The target is Rcp1, a response regulator from Legionellaceae; the sequence used here may cover just one domain. The binding site is a largely hydrophobic helical surface near its C-terminus, bordered by strand and loop residues.

Target sequence: MTTQVDILYVEDDDVDIETMQREFTKMNKAVDIAIAKNGKQALDMLYGRHGKNKIKPNVILLDLNMPQMNGIDFLKKLRKGFDFGDIKVFVLTSAYTSEEKLITRDLHVSGCIIKPLQYTDALNILWCASASEEMSKLFFMQ

Starting 73-residue minibinder: SLLSRIKRYALELYDLQGEFFSARSAKAKEKALKKAEKAYKKYKKLYKKNPNYEPAKIVYNLAKELYENMKLA

Backbone model:
């Protein structure tokens, strides 16, 4: 059974998670956010492995620098997955290096956010999640 | 067909969102904002001509929300 969520946030820092949740709480609508503390947990959730319920997010919000699996490695594995090509990805970082810019561009990242996440970043992410959902509706119409 | 046009319009809104939020100058942001206003007005007219056609409502609402978000940024 696959559960639809608006956002999968891949982040290990509780302060950054709280900041993100605060900005989305300011929104005038409910936003379903799932949290993964690292790339391995995120992949287990996406594939429904190791007792995790399988989820399908509209958007992934990804910290590029995680202790056990860096965000670039996770992103590469995500783009190799058959069912994940339509998921929009925003990357978060404290500083976006030239190397990271090149690699993430090749991996079809929708945007890059310099921490801390701000309200305008949240608006952008939510629009992309909503648009992904609405585009799916259009594809089922004939 | 109209549905095919609306699907294309929706894809163009993704491109416009990327253009605005990745823009590195105020001039580039303003150019994208004007495009978003034009899309909003165009899709509003399309929806008004087709008030019971769900795809027209969808693309109009997406354009409206994008334009409003750009004005807040």
């Amino acid at each position: 059974m696959t559960t639809q969520v608006d956002i999968l946030y891949v982040e290990d820092d509780d302060v950054d998670i709280e900041t993100m949740q605060r900005e989305f709480t300011k929104m005038n609508k409910a936003v379903d956010i799932a949290i993964a503390k690292n790339g391995k947990q995120a992949l287990d959730m996406l594939y429904g492995r190791h007792g995790k319920n399988k989820i399908k997010p509209n958007v992934i919000l990804l910290d590029l620098n995680m202790p056990q699996m860096n965000g670039i490695d996770f992103l590469k594995k995500l783009r190799k997955g058959f069912d994940f090509g339509d998921i929009k990805v925003f990357v978060l970082t404290s500083a976006y290096t030239s190397e990271e810019k090149l690699i993430t561009r090749d991996l079809h990242v929708s945007g890059c956010i310099i921490k801390p996440l701000q309200y305008t970043d949240a608006l952008n992410i939510l629009w992309c999640a909503s648009a992904s959902e609405e585009m799916s509706k259009l594809f089922f119409m004939q | 067909s109209l549905l095919s046009r609306i699907k294309r319009y929706a894809l163009e809104l993704y491109d416009l969102q990327g253009e605005f939020f990745s823009a590195r100058s105020a001039k580039a942001k303003e150019k994208a904002l004007k495009k978003a206003e034009k899309a909003y007005k165009k899709y509003k007219k399309l929806y008004k001509k087709n008030p019971n056609y769900e795809p027209a409502k969808i693309v109009y609402n997406l354009a409206k929300e994008l334009y409003e978000n750009m004005k807040l940024a």

The binder meets the site with helices 1 and 3, and each round modifies the running best and is compared with it. All structures and binding effects here are computed, not measured.

## Round 1: Leu72 to Ile

Changing Leu72 to Ile, at the end of binder helix 3, leaves predicted binding unchanged. Both isomers rest against the target's Leu123, so the position of the branch seems unimportant here. Leu72 stays.

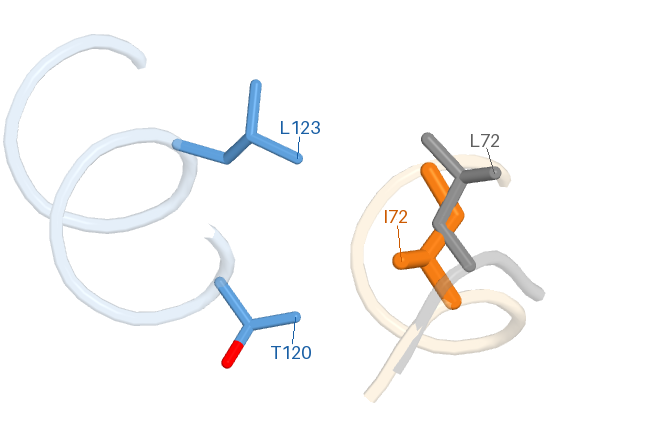
Binder Leu72 to Ile, with the old side chain in gray, the new one in orange, and target Thr120 and Leu123 in blue. Only one of the repeated predictions is pictured each time, with dashes for its possible hydrogen bonds; some don't hold up in repeat predictions, and the text doesn't count them.

## Round 2: Gly18 to Met

With Gly18 changed to Met in helix 1, the binder is predicted to bind more tightly. Glycine has no lasting contact with the target, whereas methionine reaches Ser110 in a target loop. The gain could come from that contact or from methionine's stronger preference for a helix. Met18 joins the running best.

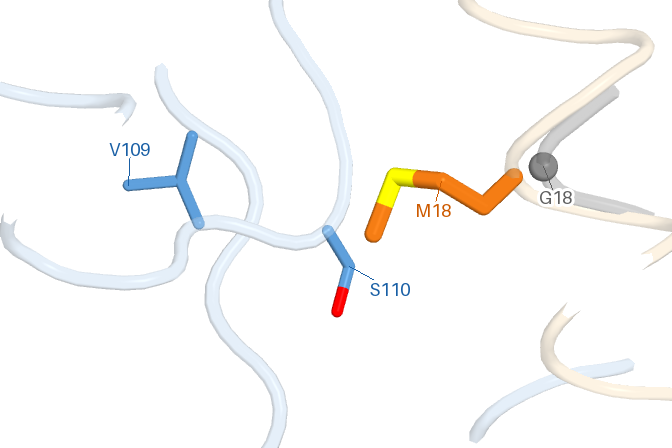
Binder Gly18 to Met, with target Val109 and Ser110.

## Round 3: Leu3 to Met

Leu3 to Met, early in helix 1, is expected to leave affinity about the same. Leucine touches the target's last two residues, Met141 and Gln142, and methionine keeps only Met141. Binder Met18 and Glu54 also lose their respective contacts with target Ser110 and Met141, which suggests these peripheral contacts count for little. The change is not kept.

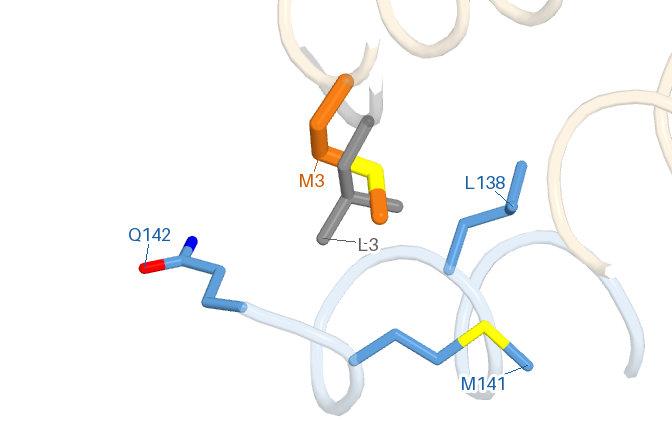
Binder Leu3 to Met, with target Leu138, Met141 and Gln142.

## Round 4: Gln17 to His and Leu66 to Phe

Together, Gln17 to His in helix 1 and Leu66 to Phe in helix 3 sharply reduce predicted binding. Histidine retains glutamine's contacts with target Trp127 and Cys128, adds Phe90, and hydrogen bonds to the Asn124 backbone. Phenylalanine lies against Trp127, as leucine does.

Binder Arg24 also moves away from the similarly charged target Lys101, which should help if anything. The contacts therefore don't explain the drop, and neither change can be blamed alone. Both are discarded.

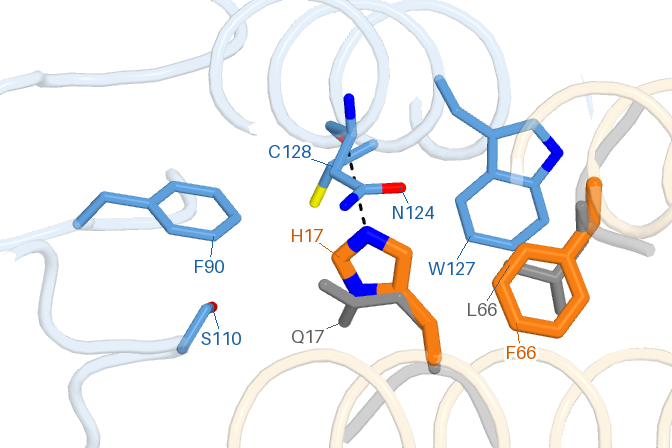
Binder Gln17 to His and Leu66 to Phe, with target Phe90, Ser110, Asn124, Trp127 and Cys128.

## Round 5: Ala10 to Gly and Leu66 to Phe

The variant combining Ala10 to Gly with Leu66 to Phe is predicted to bind far more weakly. In the running best, Ala10 in helix 1 sits against target Met135 and Leu66 against Trp127, but the variant cannot be placed reliably on the target.

Glycine removes a packing methyl group and tends to loosen helices. Phe66 is also a suspect, having appeared in two large losses, although never alone. Neither change is kept.

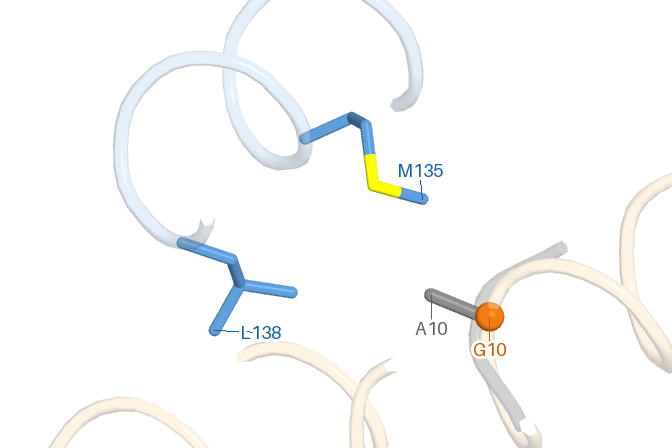
Binder Ala10 to Gly, overlaid on the earlier design's pose, with target Met135 and Leu138.

## Round 6: Tyr14 to Glu and Met18 to Glu

Predicted affinity holds steady when Tyr14 to Glu and Met18 to Glu are made together in helix 1. Tyrosine contacts target Lys88, Trp127, Ala131 and Met135, and hydrogen bonds to the backbone of Ala131 and Ser132. Glu14 keeps Met135 and forms a salt bridge with Lys88, while Glu18 gives up Ser110 and only grazes target Val109.

The salt bridge may offset the lost packing, or the tyrosine may matter less than its contacts suggest. The running best stays as it is.

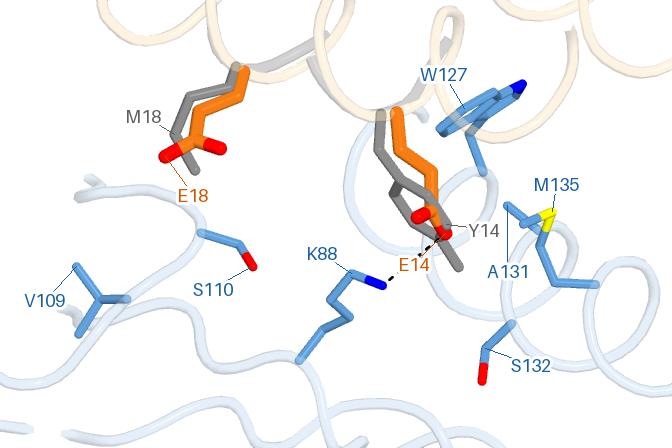
Binder Tyr14 to Glu and Met18 to Glu, with target Lys88, Val109, Ser110, Trp127, Ala131, Ser132 and Met135.

## Round 7: Lys7 to Leu

Lys7 to Leu in helix 1 makes no real difference to predicted binding. Lysine already lies against target Leu138 and Phe139, presumably using the hydrocarbon part of its side chain. Leucine keeps both and adds Gln142, while binder Glu54 loses target Met141. Lys7 is retained.

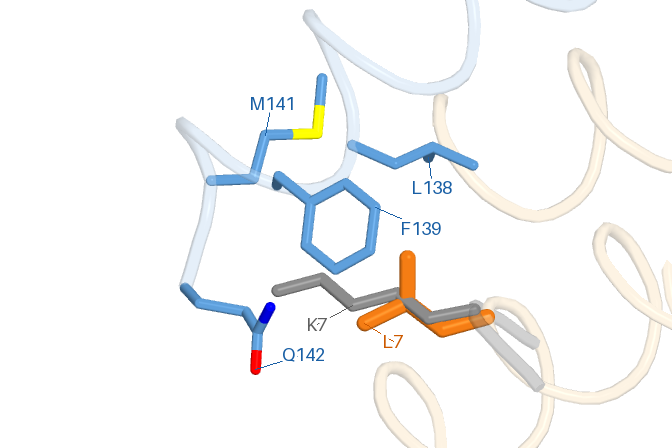
Binder Lys7 to Leu, with target Leu138, Phe139, Met141 and Gln142.

## Round 8: Leu11 to Thr and Glu65 to Ala

With Leu11 to Thr in helix 1 and Glu65 to Ala in helix 3, the design is predicted to bind about as tightly as before. The smaller threonine keeps only a trace of leucine's contact with target Met135, and position 65 just brushes target Trp127 either way. Binder Met18 also loses Ser110 on the target. Neither replaced side chain appears essential, and the pair is not carried forward.

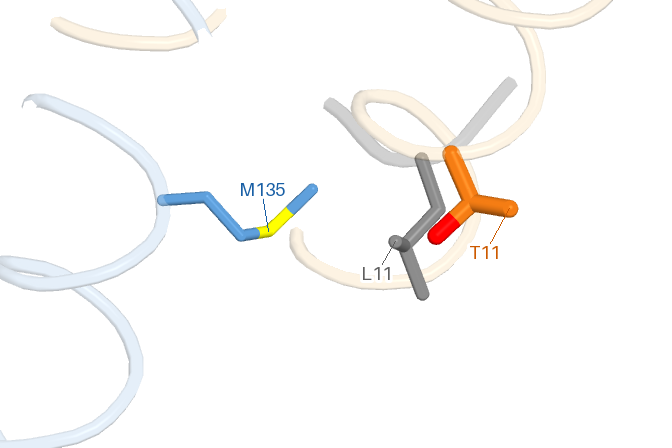
Binder Leu11 to Thr, with target Met135.

## Round 9: Leu62 to Phe

Leu62 to Phe is expected to reduce affinity greatly. From the middle of helix 3, leucine fits against target Ala131 and Glu134 and makes a backbone hydrogen bond to Trp127. With phenylalanine, no dependable binding arrangement emerges. A small residue like Ala131 lets a partner helix come close, so there is probably too little room for a rigid ring. Leu62 stays.

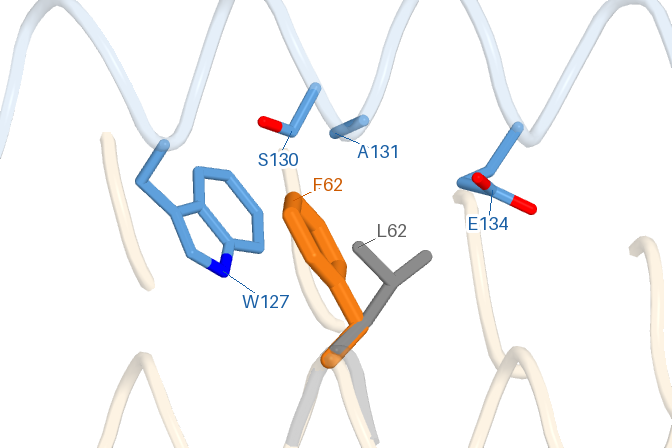
Binder Leu62 to Phe, overlaid on the earlier design's pose, with target Trp127, Ser130, Ala131 and Glu134.

## Round 10: Asn69 to Phe

Predicted affinity decreases steeply with Asn69 to Phe in helix 3. Asparagine touches target Leu123 and hydrogen bonds to its backbone. Phenylalanine gives up that bond and spreads over Leu123, Leu126 and Trp127. The lost bond or an awkward fit of the ring may outweigh the added hydrophobic contact, but the contacts don't settle which. The change is dropped.

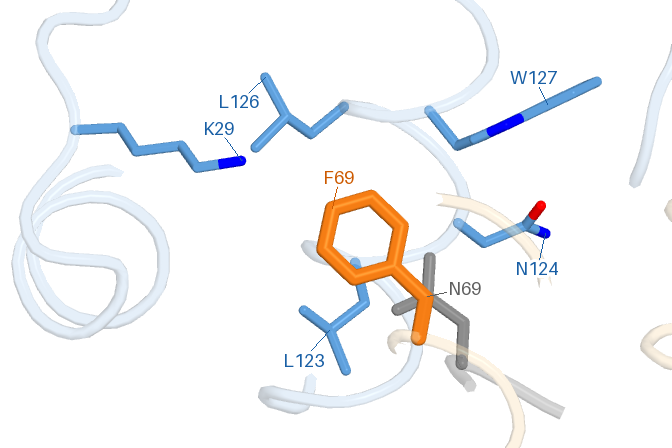
Binder Asn69 to Phe, with target Lys29, Leu123, Asn124, Leu126 and Trp127.

## Round 11: Gln17 to Arg

Gln17 to Arg in helix 1 is expected to enhance affinity. Arginine preserves glutamine's packing against target Trp127 and Cys128 and also reaches Ser110 and Asn124, hydrogen bonding to Asn124 and the Ser110 backbone. It seems to suit this mixed surface because its long stem can cover nonpolar atoms while its tip donates hydrogen bonds. Arg17 joins Met18 in the running best.

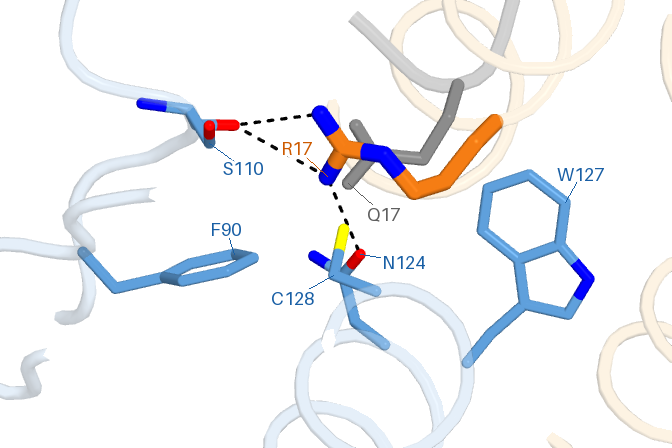
Binder Gln17 to Arg, with target Phe90, Ser110, Asn124, Trp127 and Cys128.

## Round 12: Leu72 to Glu

Predicted binding is unchanged by Leu72 to Glu. Glutamate maintains the contact with target Leu123 and adds packing and a hydrogen bond with Tyr119. At the end of the helix, competition from water may leave such a bond with little net value. Leu72 remains.

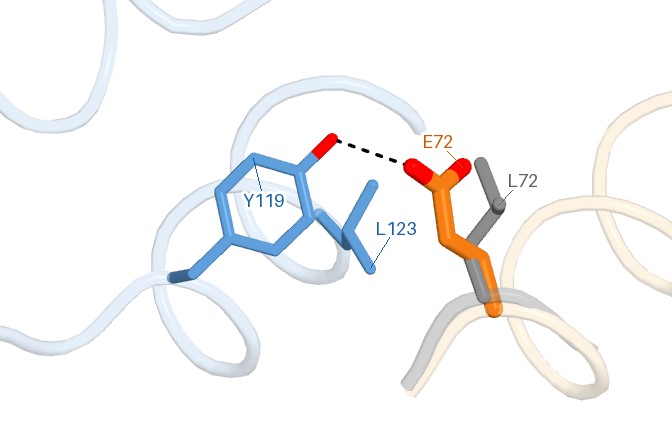
Binder Leu72 to Glu, with target Tyr119 and Leu123.

## Round 13: Tyr14 to Arg

After Tyr14 to Arg, the binder is predicted to bind more weakly. Tyrosine's packing against target Lys88, Trp127, Ala131 and Met135 shrinks to glancing contact with Trp127 and Met135. Binder Leu11 also loses Met135, and binder Asn69 loses its hydrogen bond to target Leu123.

Losing the ring may not be the whole reason, since glutamate is tolerated in the round 6 pair. A positive charge could be unwelcome near target Lys88. The change is not kept.

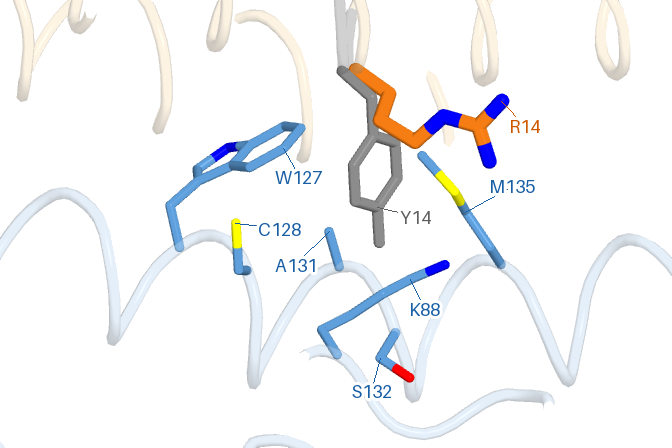
Binder Tyr14 to Arg, with target Lys88, Trp127, Cys128, Ala131, Ser132 and Met135.

## Round 14: Leu66 to Tyr

Leu66 to Tyr causes a large decrease in predicted affinity. Leucine rests on target Trp127, whereas the tyrosine variant has no well-defined position on the target. Taken with the two Phe66 variants, this single change suggests that the space beside Trp127 suits an aliphatic side chain better than an aromatic one. Leu66 stays.

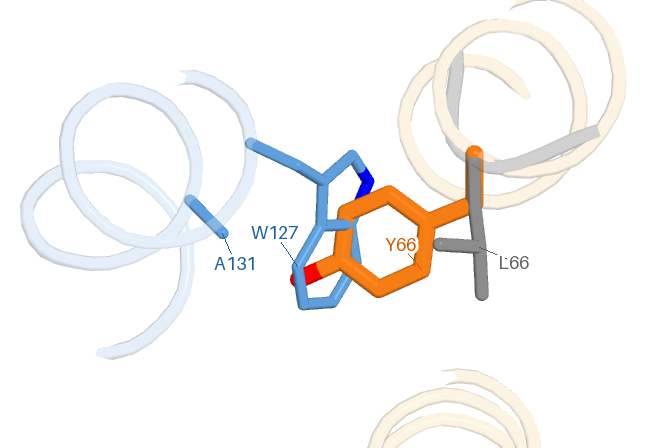
Binder Leu66 to Tyr, overlaid on the earlier design's pose, with target Trp127 and Ala131.

## Round 15: Pro55 to Asp

Changing Pro55 to Asp, near the start of helix 3, strongly reduces predicted binding. Proline nestles against target Leu138 and Met141, and with aspartate the modelled complex becomes uncertain. A charge against this hydrophobic pair is likely costly, and proline's rigidity may also help shape the start of the helix. Pro55 is retained.

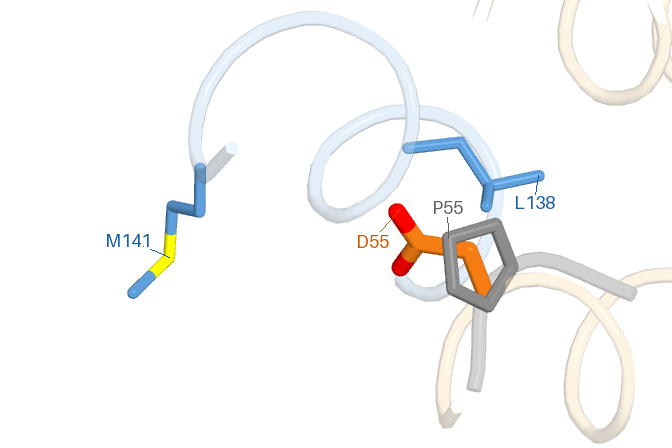
Binder Pro55 to Asp, with target Leu138 and Met141.

## Round 16: Glu65 to Gly

Glu65 to Gly in helix 3 is expected to have little effect on affinity. Glutamate only skims target Trp127 and Ser130, and glycine keeps a faint contact with Trp127. As in round 8, this side chain seems to contribute little. Glu65 stays.

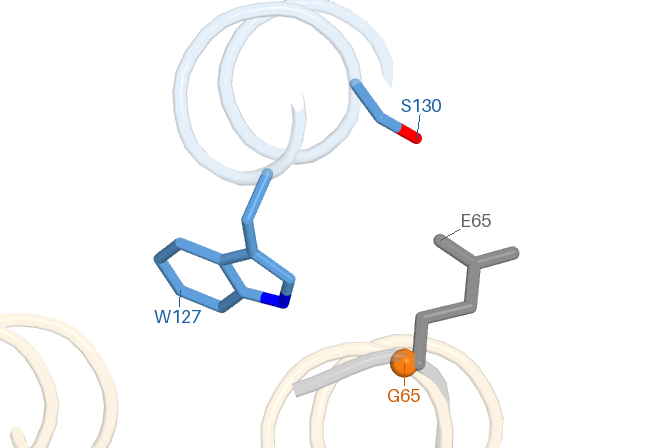
Binder Glu65 to Gly, with target Trp127 and Ser130.

## Round 17: Tyr14 to Glu and Asn69 to Ile

Combining Tyr14 to Glu with Asn69 to Ile improves predicted binding. Glu14 exchanges tyrosine's broad packing for light contact with target Ser110, Trp127 and Cys128, this time without a salt bridge to Lys88. Ile69 loses the backbone hydrogen bond to target Leu123 but lies against both Leu123 and Trp127. Elsewhere, binder Arg17 gains target Phe90, while binder Met18, Glu54 and Leu72 lose their respective contacts with Ser110, Met141 and Leu123.

Isoleucine may offer hydrophobic contact in a shape that fits, which would point to bulk as phenylalanine's problem in round 10. Neither change is tested alone, however, so the credit belongs to the pair. Both enter the running best.

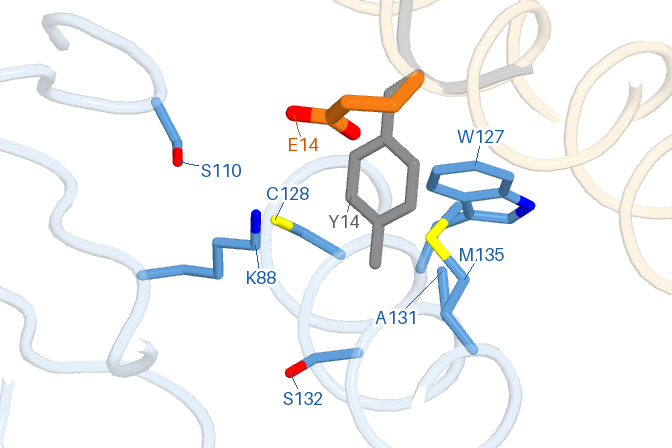
Binder Tyr14 to Glu, with target Lys88, Ser110, Trp127, Cys128, Ala131, Ser132 and Met135.

## Round 18: Phe21 to Thr

Predicted affinity decreases with Phe21 to Thr, late in helix 1. The ring lies against target Asn124, while threonine scarcely reaches Asn124 or Ser110. Binder Arg17 loses its hydrogen bond to Asn124, and binder Ala73 loses target Thr120.

Binder Met18 regains Ser110 and binder Arg24 moves away from target Lys101, but these apparently don't compensate. The ring may both cover Asn124 and help position Arg17. Phe21 stays.

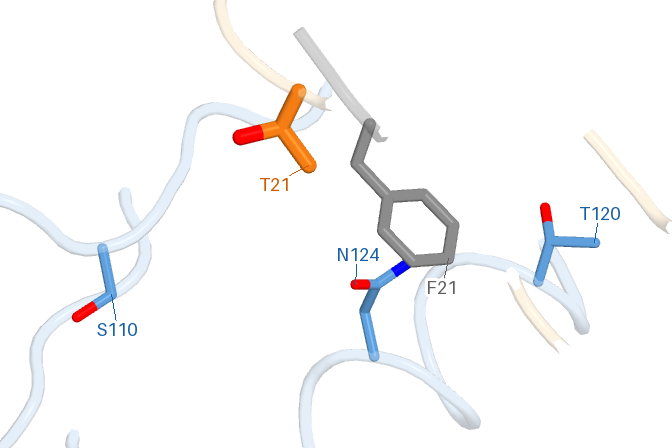
Binder Phe21 to Thr, with target Ser110, Thr120 and Asn124.

## Round 19: Lys7 to Leu

Repeated on the current running best, Lys7 to Leu again leaves predicted binding unchanged. Leucine adds target Met135 and Gln142 to lysine's contacts with Leu138 and Phe139, and binder Met18 regains target Ser110. Meanwhile, binder Ile6 and Leu62 lose target Leu138 and Glu134, respectively, so gains and losses may cancel. Lys7 is kept.

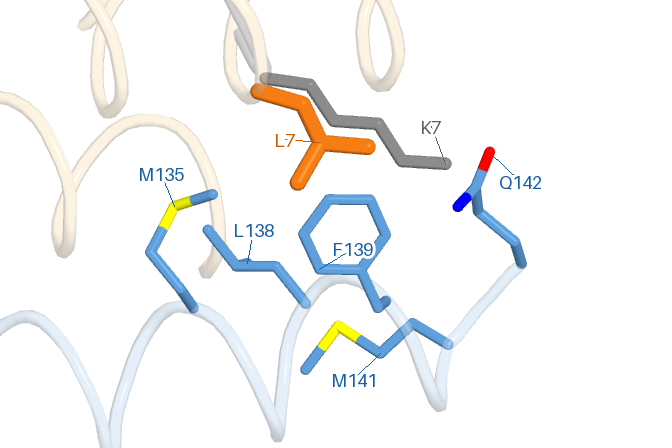
Binder Lys7 to Leu, with target Met135, Leu138, Phe139, Met141 and Gln142.

## The final design and what the target favors

The overall best is the round 17 design, carrying Tyr14 to Glu, Gln17 to Arg, Gly18 to Met and Asn69 to Ile. It is predicted to bind far more tightly than the starting design, and its interface is modelled with confidence.

Final sequence: SLLSRIKRYALELEDLRMEFFSARSAKAKEKALKKAEKAYKKYKKLYKKNPNYEPAKIVYNLAKELYEIMKLA

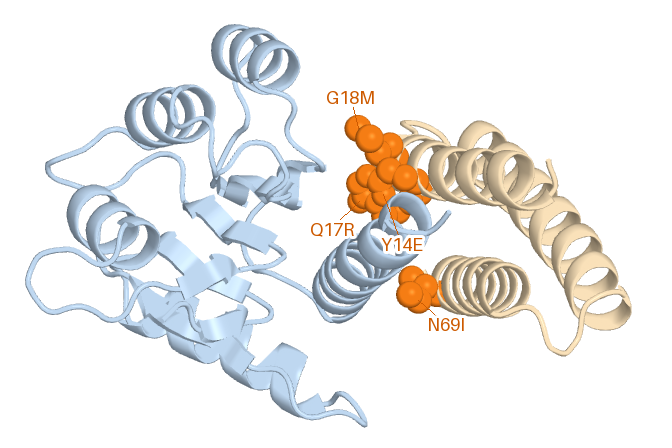
The final complex, with the target in pale blue, the binder in pale orange, and side chains that differ from the start as orange spheres.

The predictions favor a binder that surrounds target Trp127 with aliphatic side chains, here Leu13, Leu62, Leu66 and Ile69. Beside these, they favor a long hydrogen bond donor at binder position 17, where arginine links target Ser110 and Asn124, and a large hydrophobic group at 21. Further along the site, binder Ala10 meets target Met135, while binder Pro55 and Ile58 cover Leu138, so compact nonpolar residues look appropriate. Leu13 and Ile58 are never varied, so their roles rest on contacts alone.

Methionine is preferred to glycine at binder position 18, although its target contact does not persist, and Glu14 is favored in combination with Ile69. Positions 3, 7, 11, 65 and 72 tolerate the substitutions tried without a predicted gain. The predictions argue against aromatic rings at 62, 66 and 69, aspartate at 55, arginine at 14 and a small polar residue such as threonine at 21.